# Fitting a helical minibinder to NADH-quinone oxidoreductase subunit C

This site on NADH-quinone oxidoreductase subunit C from Desulfurobacteriaceae mixes nonpolar side chains with acids, bases and exposed backbone. A binder has to cover the greasy parts without leaving buried polar groups unpartnered.

Target sequence: MRYVAPELVEKLKRTFPEAIESVEEFRGEVTVTVKKEFLLEFMRFLKVDKDFQMDMLVDVTAVDYPENEPRFVVVYHLRSLSKRHNLRVKCWAEGEEVPSVVDIWKTAEWTEREVYEMFGVRFTGRKLRKLLLPQKYPYFPLRKDFPLEGYEEPCEVWDWE

The starting design, a 64-residue minibinder, meets the site with two helices: HPILDKLDEIELALLKAHVALEKLLEIYDKYGKEPPRDTYILFLAIRSGIDAVDRMQQAVEDAQ

Backbone model:
Amino acid sequence: MRYVAPELVEKLKRTFPEAIESVEEFRGEVTVTVKKEFLLEFMRFLKVDKDFQMDMLVDVTAVDYPENEPRFVVVYHLRSLSKRHNLRVKCWAEGEEVPSVVDIWKTAEWTEREVYEMFGVRFTGRKLRKLLLPQKYPYFPLRKDFPLEGYEEPCEVWDWE
Amino acid sequence: HPILDKLDEIELALLKAHVALEKLLEIYDKYGKEPPRDTYILFLAIRSGIDAVDRMQQAVEDAQ
Repeated sequence: MRYVAPELVEKLKRTFPEAIESVEEFRGEVTVTVKKEFLLEFMRFLKVDKDFQMDMLVDVTAVDYPENEPRFVVVYHLRSLSKRHNLRVKCWAEGEEVPSVVDIWKTAEWTEREVYEMFGVRFTGRKLRKLLLPQKYPYFPLRKDFPLEGYEEPCEVWDWE
Repeated sequence: HPILDKLDEIELALLKAHVALEKLLEIYDKYGKEPPRDTYILFLAIRSGIDAVDRMQQAVEDAQ
């Protein structure tokens, strides 16, 4: 499945002249980086606009740049079944948080929780609980400063419910 | 390319399953019910399948 065509990239730039921080193309892959304060408006547009029809959020991930401020970028992998195109969206997590997209794509329920428990990035505007790790687990295993051997696990972290 | 044609068919099936899962989650949400744990298992299986197809498509393209 290919990425959105160049004319659709130009449509995004015209529609969101203040929201888009950058557009990158690499080997035909298109990535749009969007300012945090415009993320929800931008993502709703991608879901509903007749030319985009992004009906699938296949995955949500994050990349850790330990020396950066903001440190984390959240990466959204969008696809359209009807239009047969992809788009990657990035949003820098200012204050280690971004607004939740769970009201736009319900599968974000799990992928946002995966990012939260692995990186510590919070998703605002929803109830947020760790998915696989204990709620009181104090570490984020996919941060680059997490030791390869891990940490010794305190007994009080493993909730028994 | 016959391999890529079949991978495109598999991709389409997985994407249709993802859309159906999204709709299933909307149904649970509409009735105020938490989705069963197996809906997450379905999501993991579909995502893993999409990732595998993407890797296979890339490998075929790189060999050309």

All structures and outcomes here come from computation, and none from measurement. Each step mutates the template, meaning the best design so far, and only an improvement replaces it.

## Where the two helices meet the target

Step 1 combines L12->K and L25->S, and predicted affinity decreases as a result. Binder L25 rests against target K106 and T107, whereas serine only grazes the surface. K12 still lies against target R84, now bringing a like charge. Either lost packing or repulsion could be responsible.

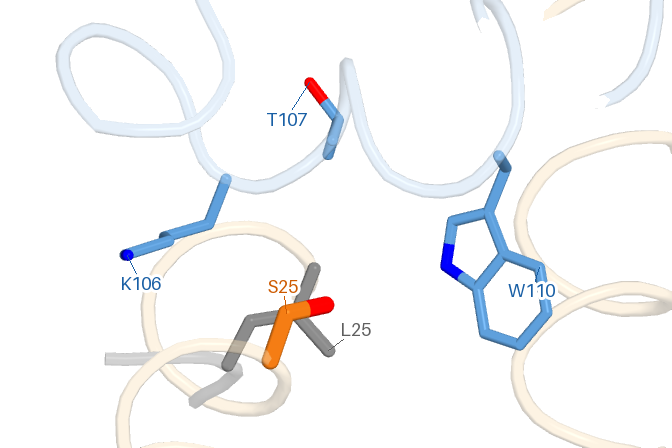
L25->S near target K106, T107 and W110, with the old side chain gray, the new one orange and target residues blue. Here and below, any dashes link polar atoms that lie close in one sampled model; a bond that most other predictions lack is treated as absent in the text.

In step 2, K16->R and F43->K make a far poorer predicted binder than the template. Binder F43 covers target T107, W110 and T111; lysine keeps only T111, though it gains a salt bridge to E114. R16 largely loses the lysine's contact with target L81. The new charge pair apparently cannot repay the lost packing.

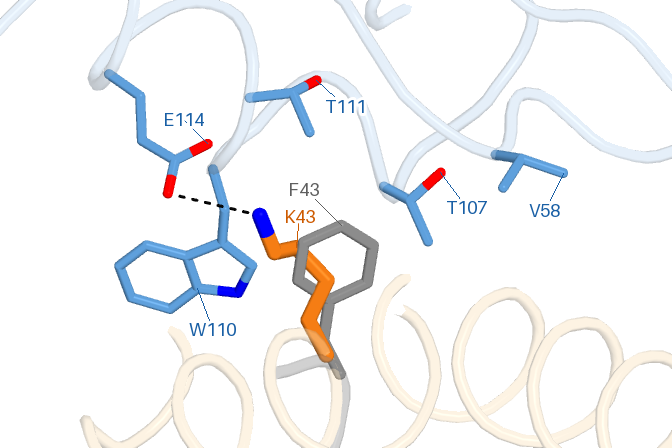
F43->K amid target V58, T107, W110, T111 and E114.

Step 3 brings E22->I and T39->Y, and the binder is expected to stick much less tightly. Binder E22 hydrogen-bonds to the backbone of target K106 and T107, which an isoleucine side chain cannot do, while T39 only brushes target W110. The variant cannot be placed reliably, so its new contacts are unknown.

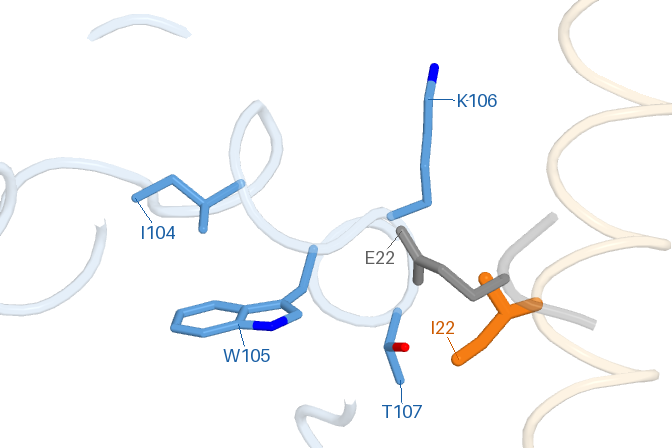
E22->I beside target I104, W105, K106 and T107.

The step 4 variant, E11->Q with E22->Y, seems in the model to bind far less strongly than the template. Again no dependable arrangement emerges. Binder E11 normally forms a salt bridge with target R79, so the pair may remove polar anchors at both positions.

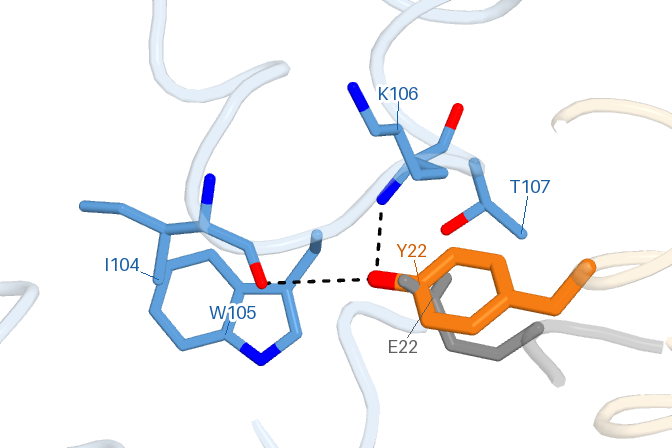
E22->Y beside target I104, W105, K106 and T107.

Step 5 introduces L15->H and E26->R. The computed outcome is a decline. Binder L15 touches target M1 and M56; histidine keeps M56, meets L81 and hydrogen-bonds to D55. R26 reaches the backbone of target I104 but also nears target K47, where repulsion may offset the new bonds.

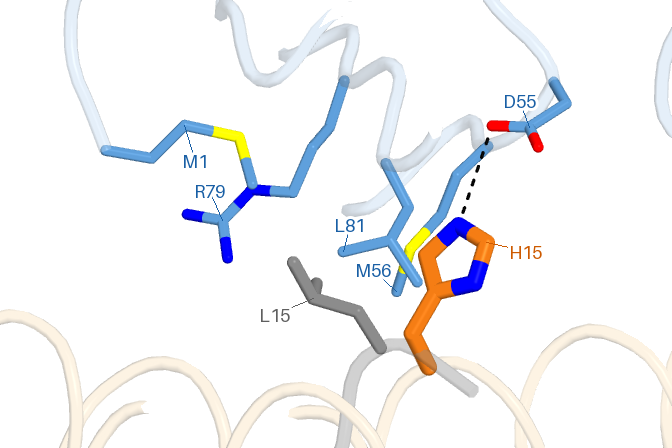
L15->H among target M1, D55, M56, R79 and L81.

As a result of H18->W and D29->W in step 6, modelled affinity falls. Binder position 18 trades a hydrogen bond to the target L57 backbone for wider packing, adding L57 and V58. W29 also spreads further but forfeits the salt bridge to target K106, and binder E11 loses its bridge to target R79. Neither tryptophan can be blamed alone.

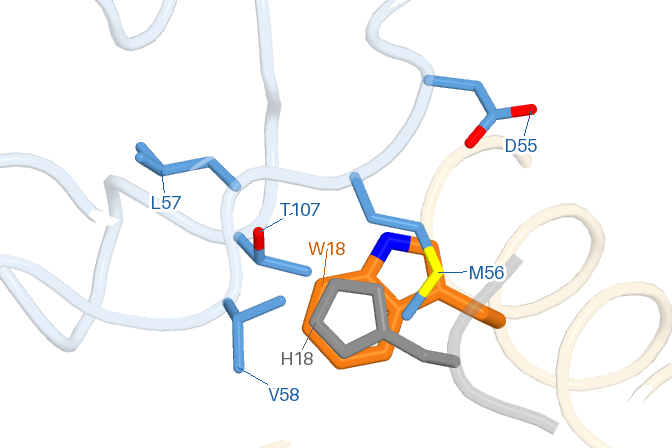
H18->W against target D55, M56, L57, V58 and T107.

## Along the target's strands and the neighboring helix

In step 7, L12->D gives a binder predicted to be about equivalent to the template. Aspartate replaces leucine's packing against target R84 with a salt bridge, while binder V19 loses touch with target L81. The gain and losses may cancel, and L12 stays.

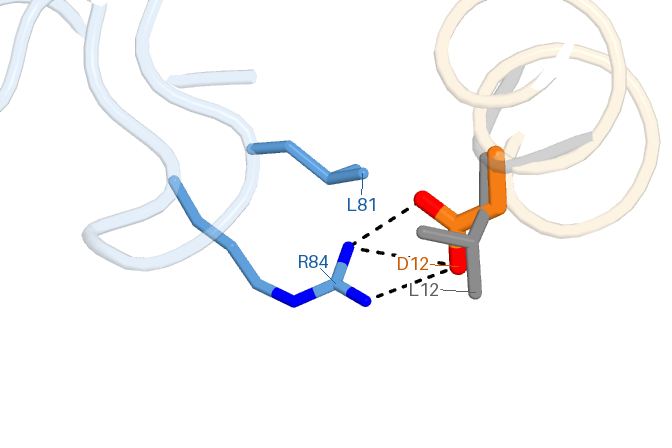
L12->D next to target L81 and R84.

Step 8 pairs R37->E with D51->F, and the binder is expected to stick more tightly. Binder D51 has no stable partner, but phenylalanine settles against target V58 and D59. Position 37 goes from skimming target L131 and L132 to no lasting contact. Added packing and removal of an acid near target D59 are plausible causes, though neither mutation is tested alone. Both enter the template.

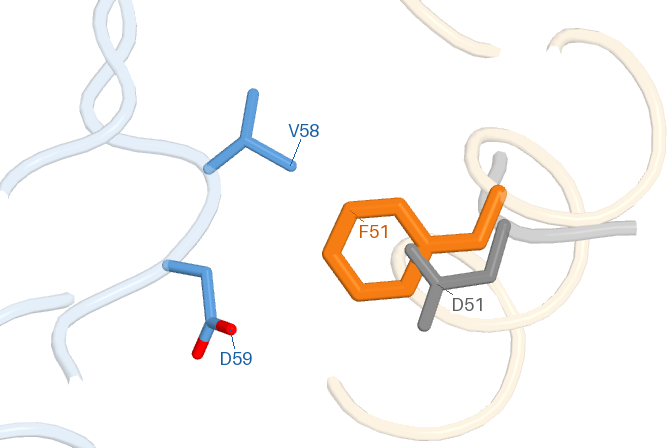
D51->F next to target V58 and D59.

With E11->W and F43->R, the step 9 variant appears in the prediction to bind far less strongly. It gives up binder E11's salt bridges to target R79 and R84, along with the ring that covers target T107, W110 and T111. No trustworthy placement shows what the replacements do.

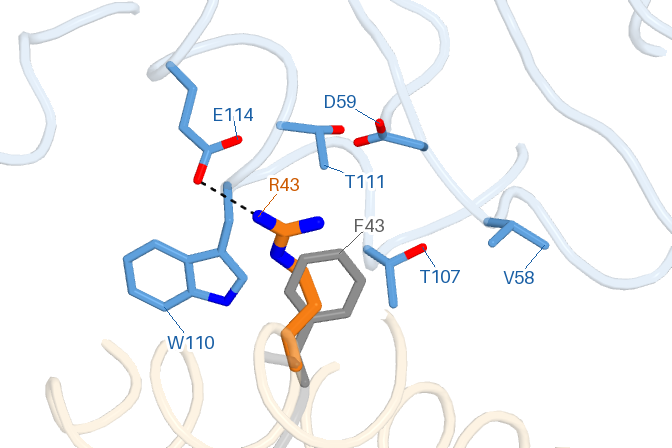
F43->R amid target V58, D59, T107, W110, T111 and E114.

Step 10 introduces H18->F and K23->E. The computed outcome is an improvement. Binder F18 gives up histidine's backbone hydrogen bond but contacts target L57 and V58 as well as M56 and T107. Position 23 has no persistent partner before or after, so the ring's fit to this largely nonpolar patch is the likelier cause. Both mutations are carried forward.

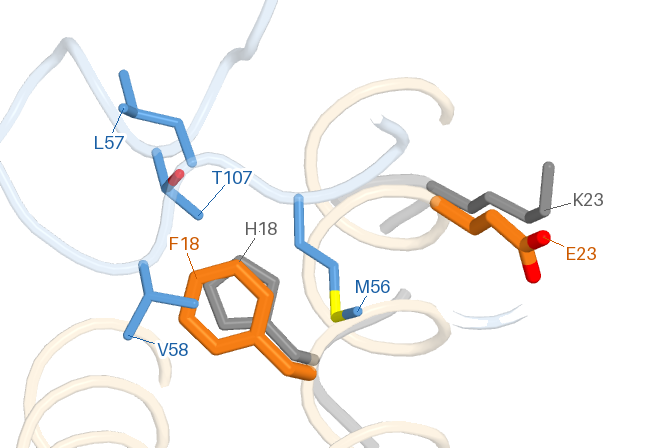
H18->F and K23->E, with target M56, L57, V58 and T107.

As a result of L15->D in step 11, predicted affinity increases. Aspartate loses leucine's contact with target M1, keeps M56, and forms salt bridges with R79 and R84. Matching these arginines seems to outweigh the lost packing, including that of binder R47 and I50 against target V58. D15 joins the template.

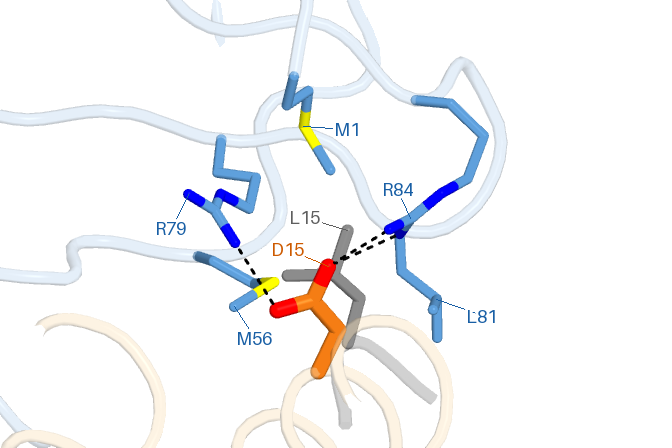
L15->D among target M1, M56, R79, L81 and R84.

## Between target M56 and K106

Relative to this template, L12->D and F18->M in step 12 make a poorer predicted binder. Of the ring's partners, methionine retains only target M56. Binder D12 pairs with target R84 while D15 loses that bridge, so the acids may compete, even though L12->D is neutral in step 7.

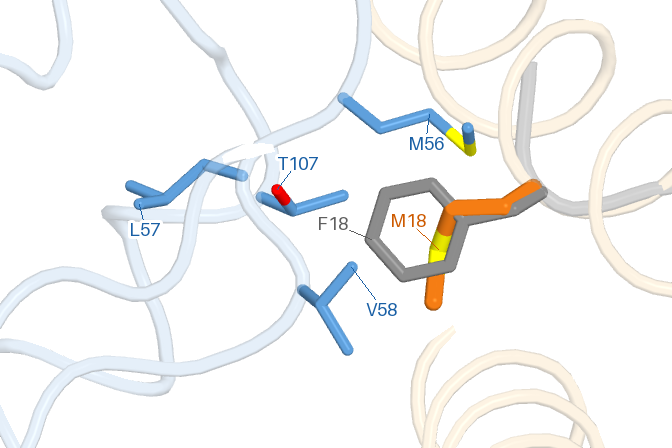
F18->M against target M56, L57, V58 and T107.

Step 13 tests E22->L alone, and the modelled binder sticks less tightly. Glutamate lies against target W105 and K106 and accepts backbone hydrogen bonds from K106 and T107; leucine merely grazes D55 and T107. A need for those bonds would also fit the isoleucine and tyrosine results.

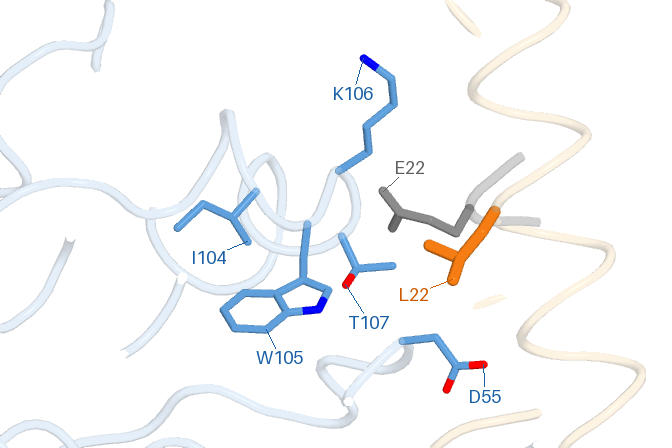
E22->L beside target D55, I104, W105, K106 and T107.

The step 14 variant, F18->T with T39->Y, is predicted to bind far less strongly than the template. The short, polar T18 reaches only target M56, probably leaving the patch underfilled. Binder Y39 touches target W110 as threonine does, but binder F43 loses that contact, so both mutations may contribute.

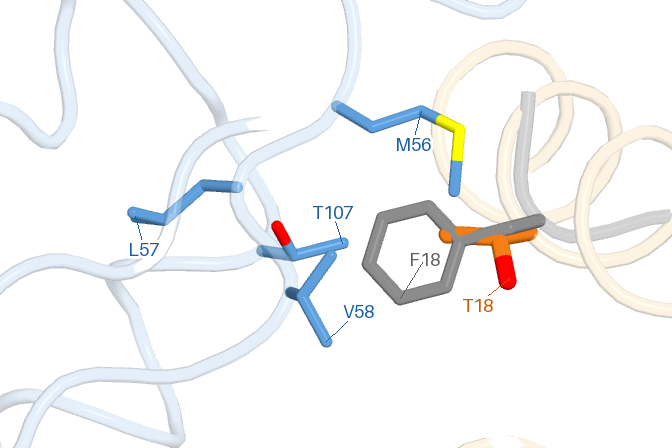
F18->T against target M56, L57, V58 and T107.

Step 15 introduces E26->N. Computed binding is essentially unchanged. Both side chains only skim target K106, which suggests that this charge contributes little. The template keeps E26.

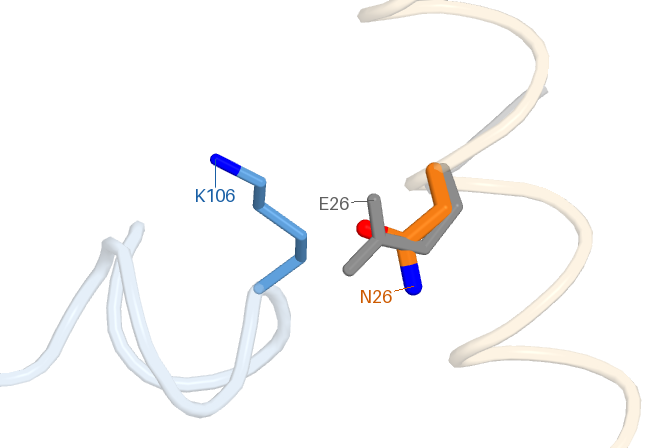
E26->N near target K106.

## Around the target's arginines and across to W110

As a result of E11->Q and D15->I in step 16, predicted affinity drops sharply. Both binder positions lose their salt bridges to target R79 and R84. Isoleucine nestles against target M1, M56 and L81, but that packing seems a poor substitute for the paired charges.

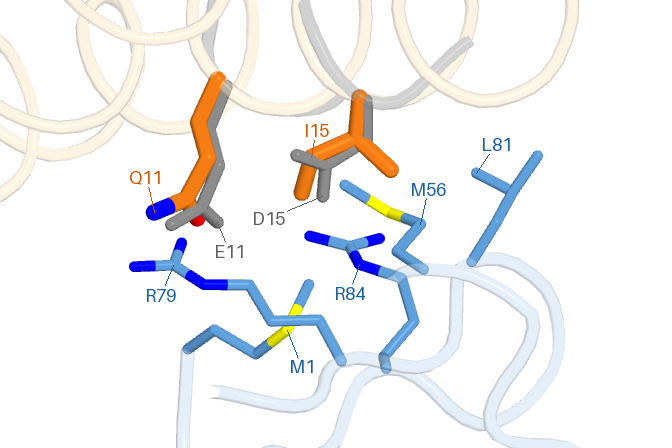
D15->I and E11->Q among target M1, M56, R79, L81 and R84.

In step 17, E11->D and F18->V make a far poorer binder in the model. Binder D11 preserves the bridges to target R79 and R84, though it loses M1, while V18 contacts only target M56. The missing ring is the stronger suspect, as in steps 12 and 14, but it is never removed alone.

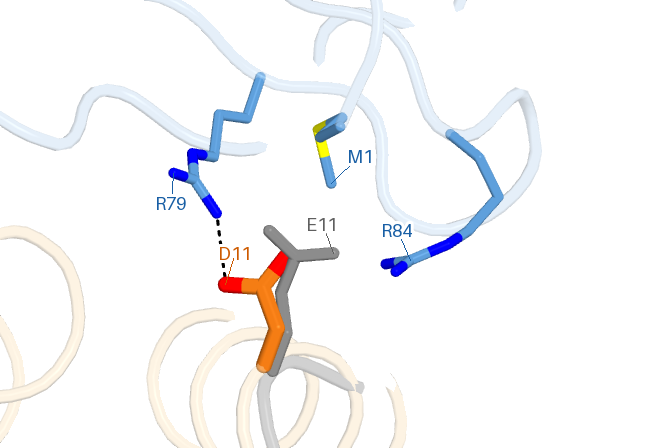
E11->D near target M1, R79 and R84.

With L12->M in step 18, the binder is expected to stick much as before. Methionine leans on target R84, which leucine hardly reaches in this template. The extra contact brings no evident benefit, and L12 remains.

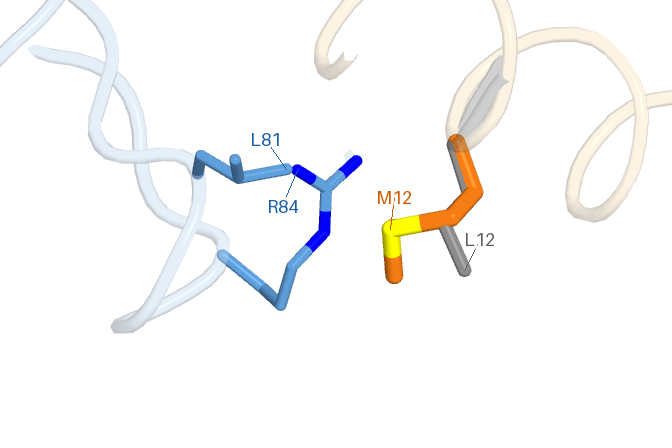
L12->M next to target L81 and R84.

The step 19 variant, F43->S with D54->Y, seems by computation to bind less strongly. Serine lets go of target T107 and T111 and scarcely reaches W110. Binder position 54 swaps its salt bridge with target R79 for a hydrogen bond to target E29. Either loss could explain the result.

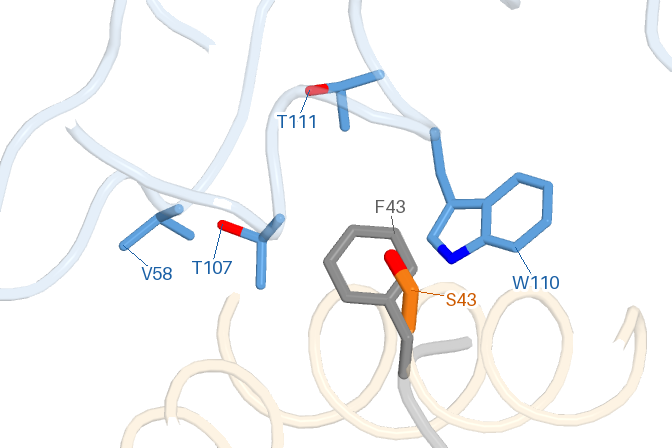
F43->S amid target V58, T107, W110 and T111.

## The interface as a whole

The best design is the template from step 11, carrying L15->D, H18->F, K23->E, R37->E and D51->F. It is predicted to bind far better than the start, and its interface is modelled with confidence.

Final sequence: HPILDKLDEIELALDKAFVALEELLEIYDKYGKEPPEDTYILFLAIRSGIFAVDRMQQAVEDAQ

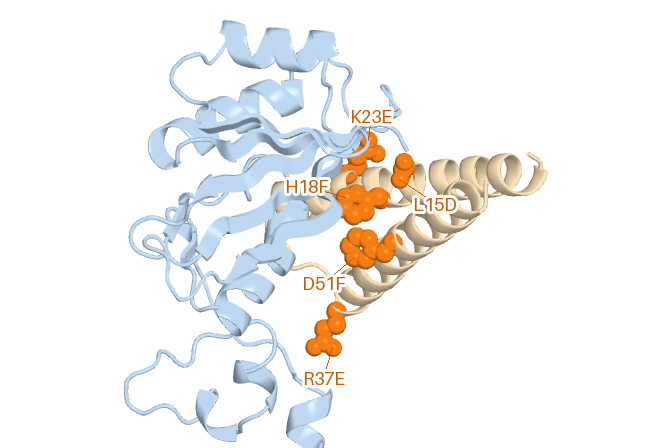
The final complex, with the target pale blue, the binder pale orange and side chains that differ from the start as orange spheres.

The predictions favor acids at binder positions 11 and 15, facing target R79 and R84, and glutamate at 22 for the backbone of target K106 and T107. They favor phenylalanine at 18 over target M56 through V58, at 43 against target T107, W110 and T111, and at 51 beside target D59. The evidence is cleanest for D15 and E22, since the other preferences rest on paired mutations.

Binder D29, R47 and D54 keep their salt bridges and Y40 its hydrogen bond to target E114, although none is tested individually. Binder positions 12 and 26 tolerate some substitutions without gain. The predictions argue against shrinking the rings at 18 and 43, placing a positive charge at 43, or trading well-partnered acids for bulky neutral side chains.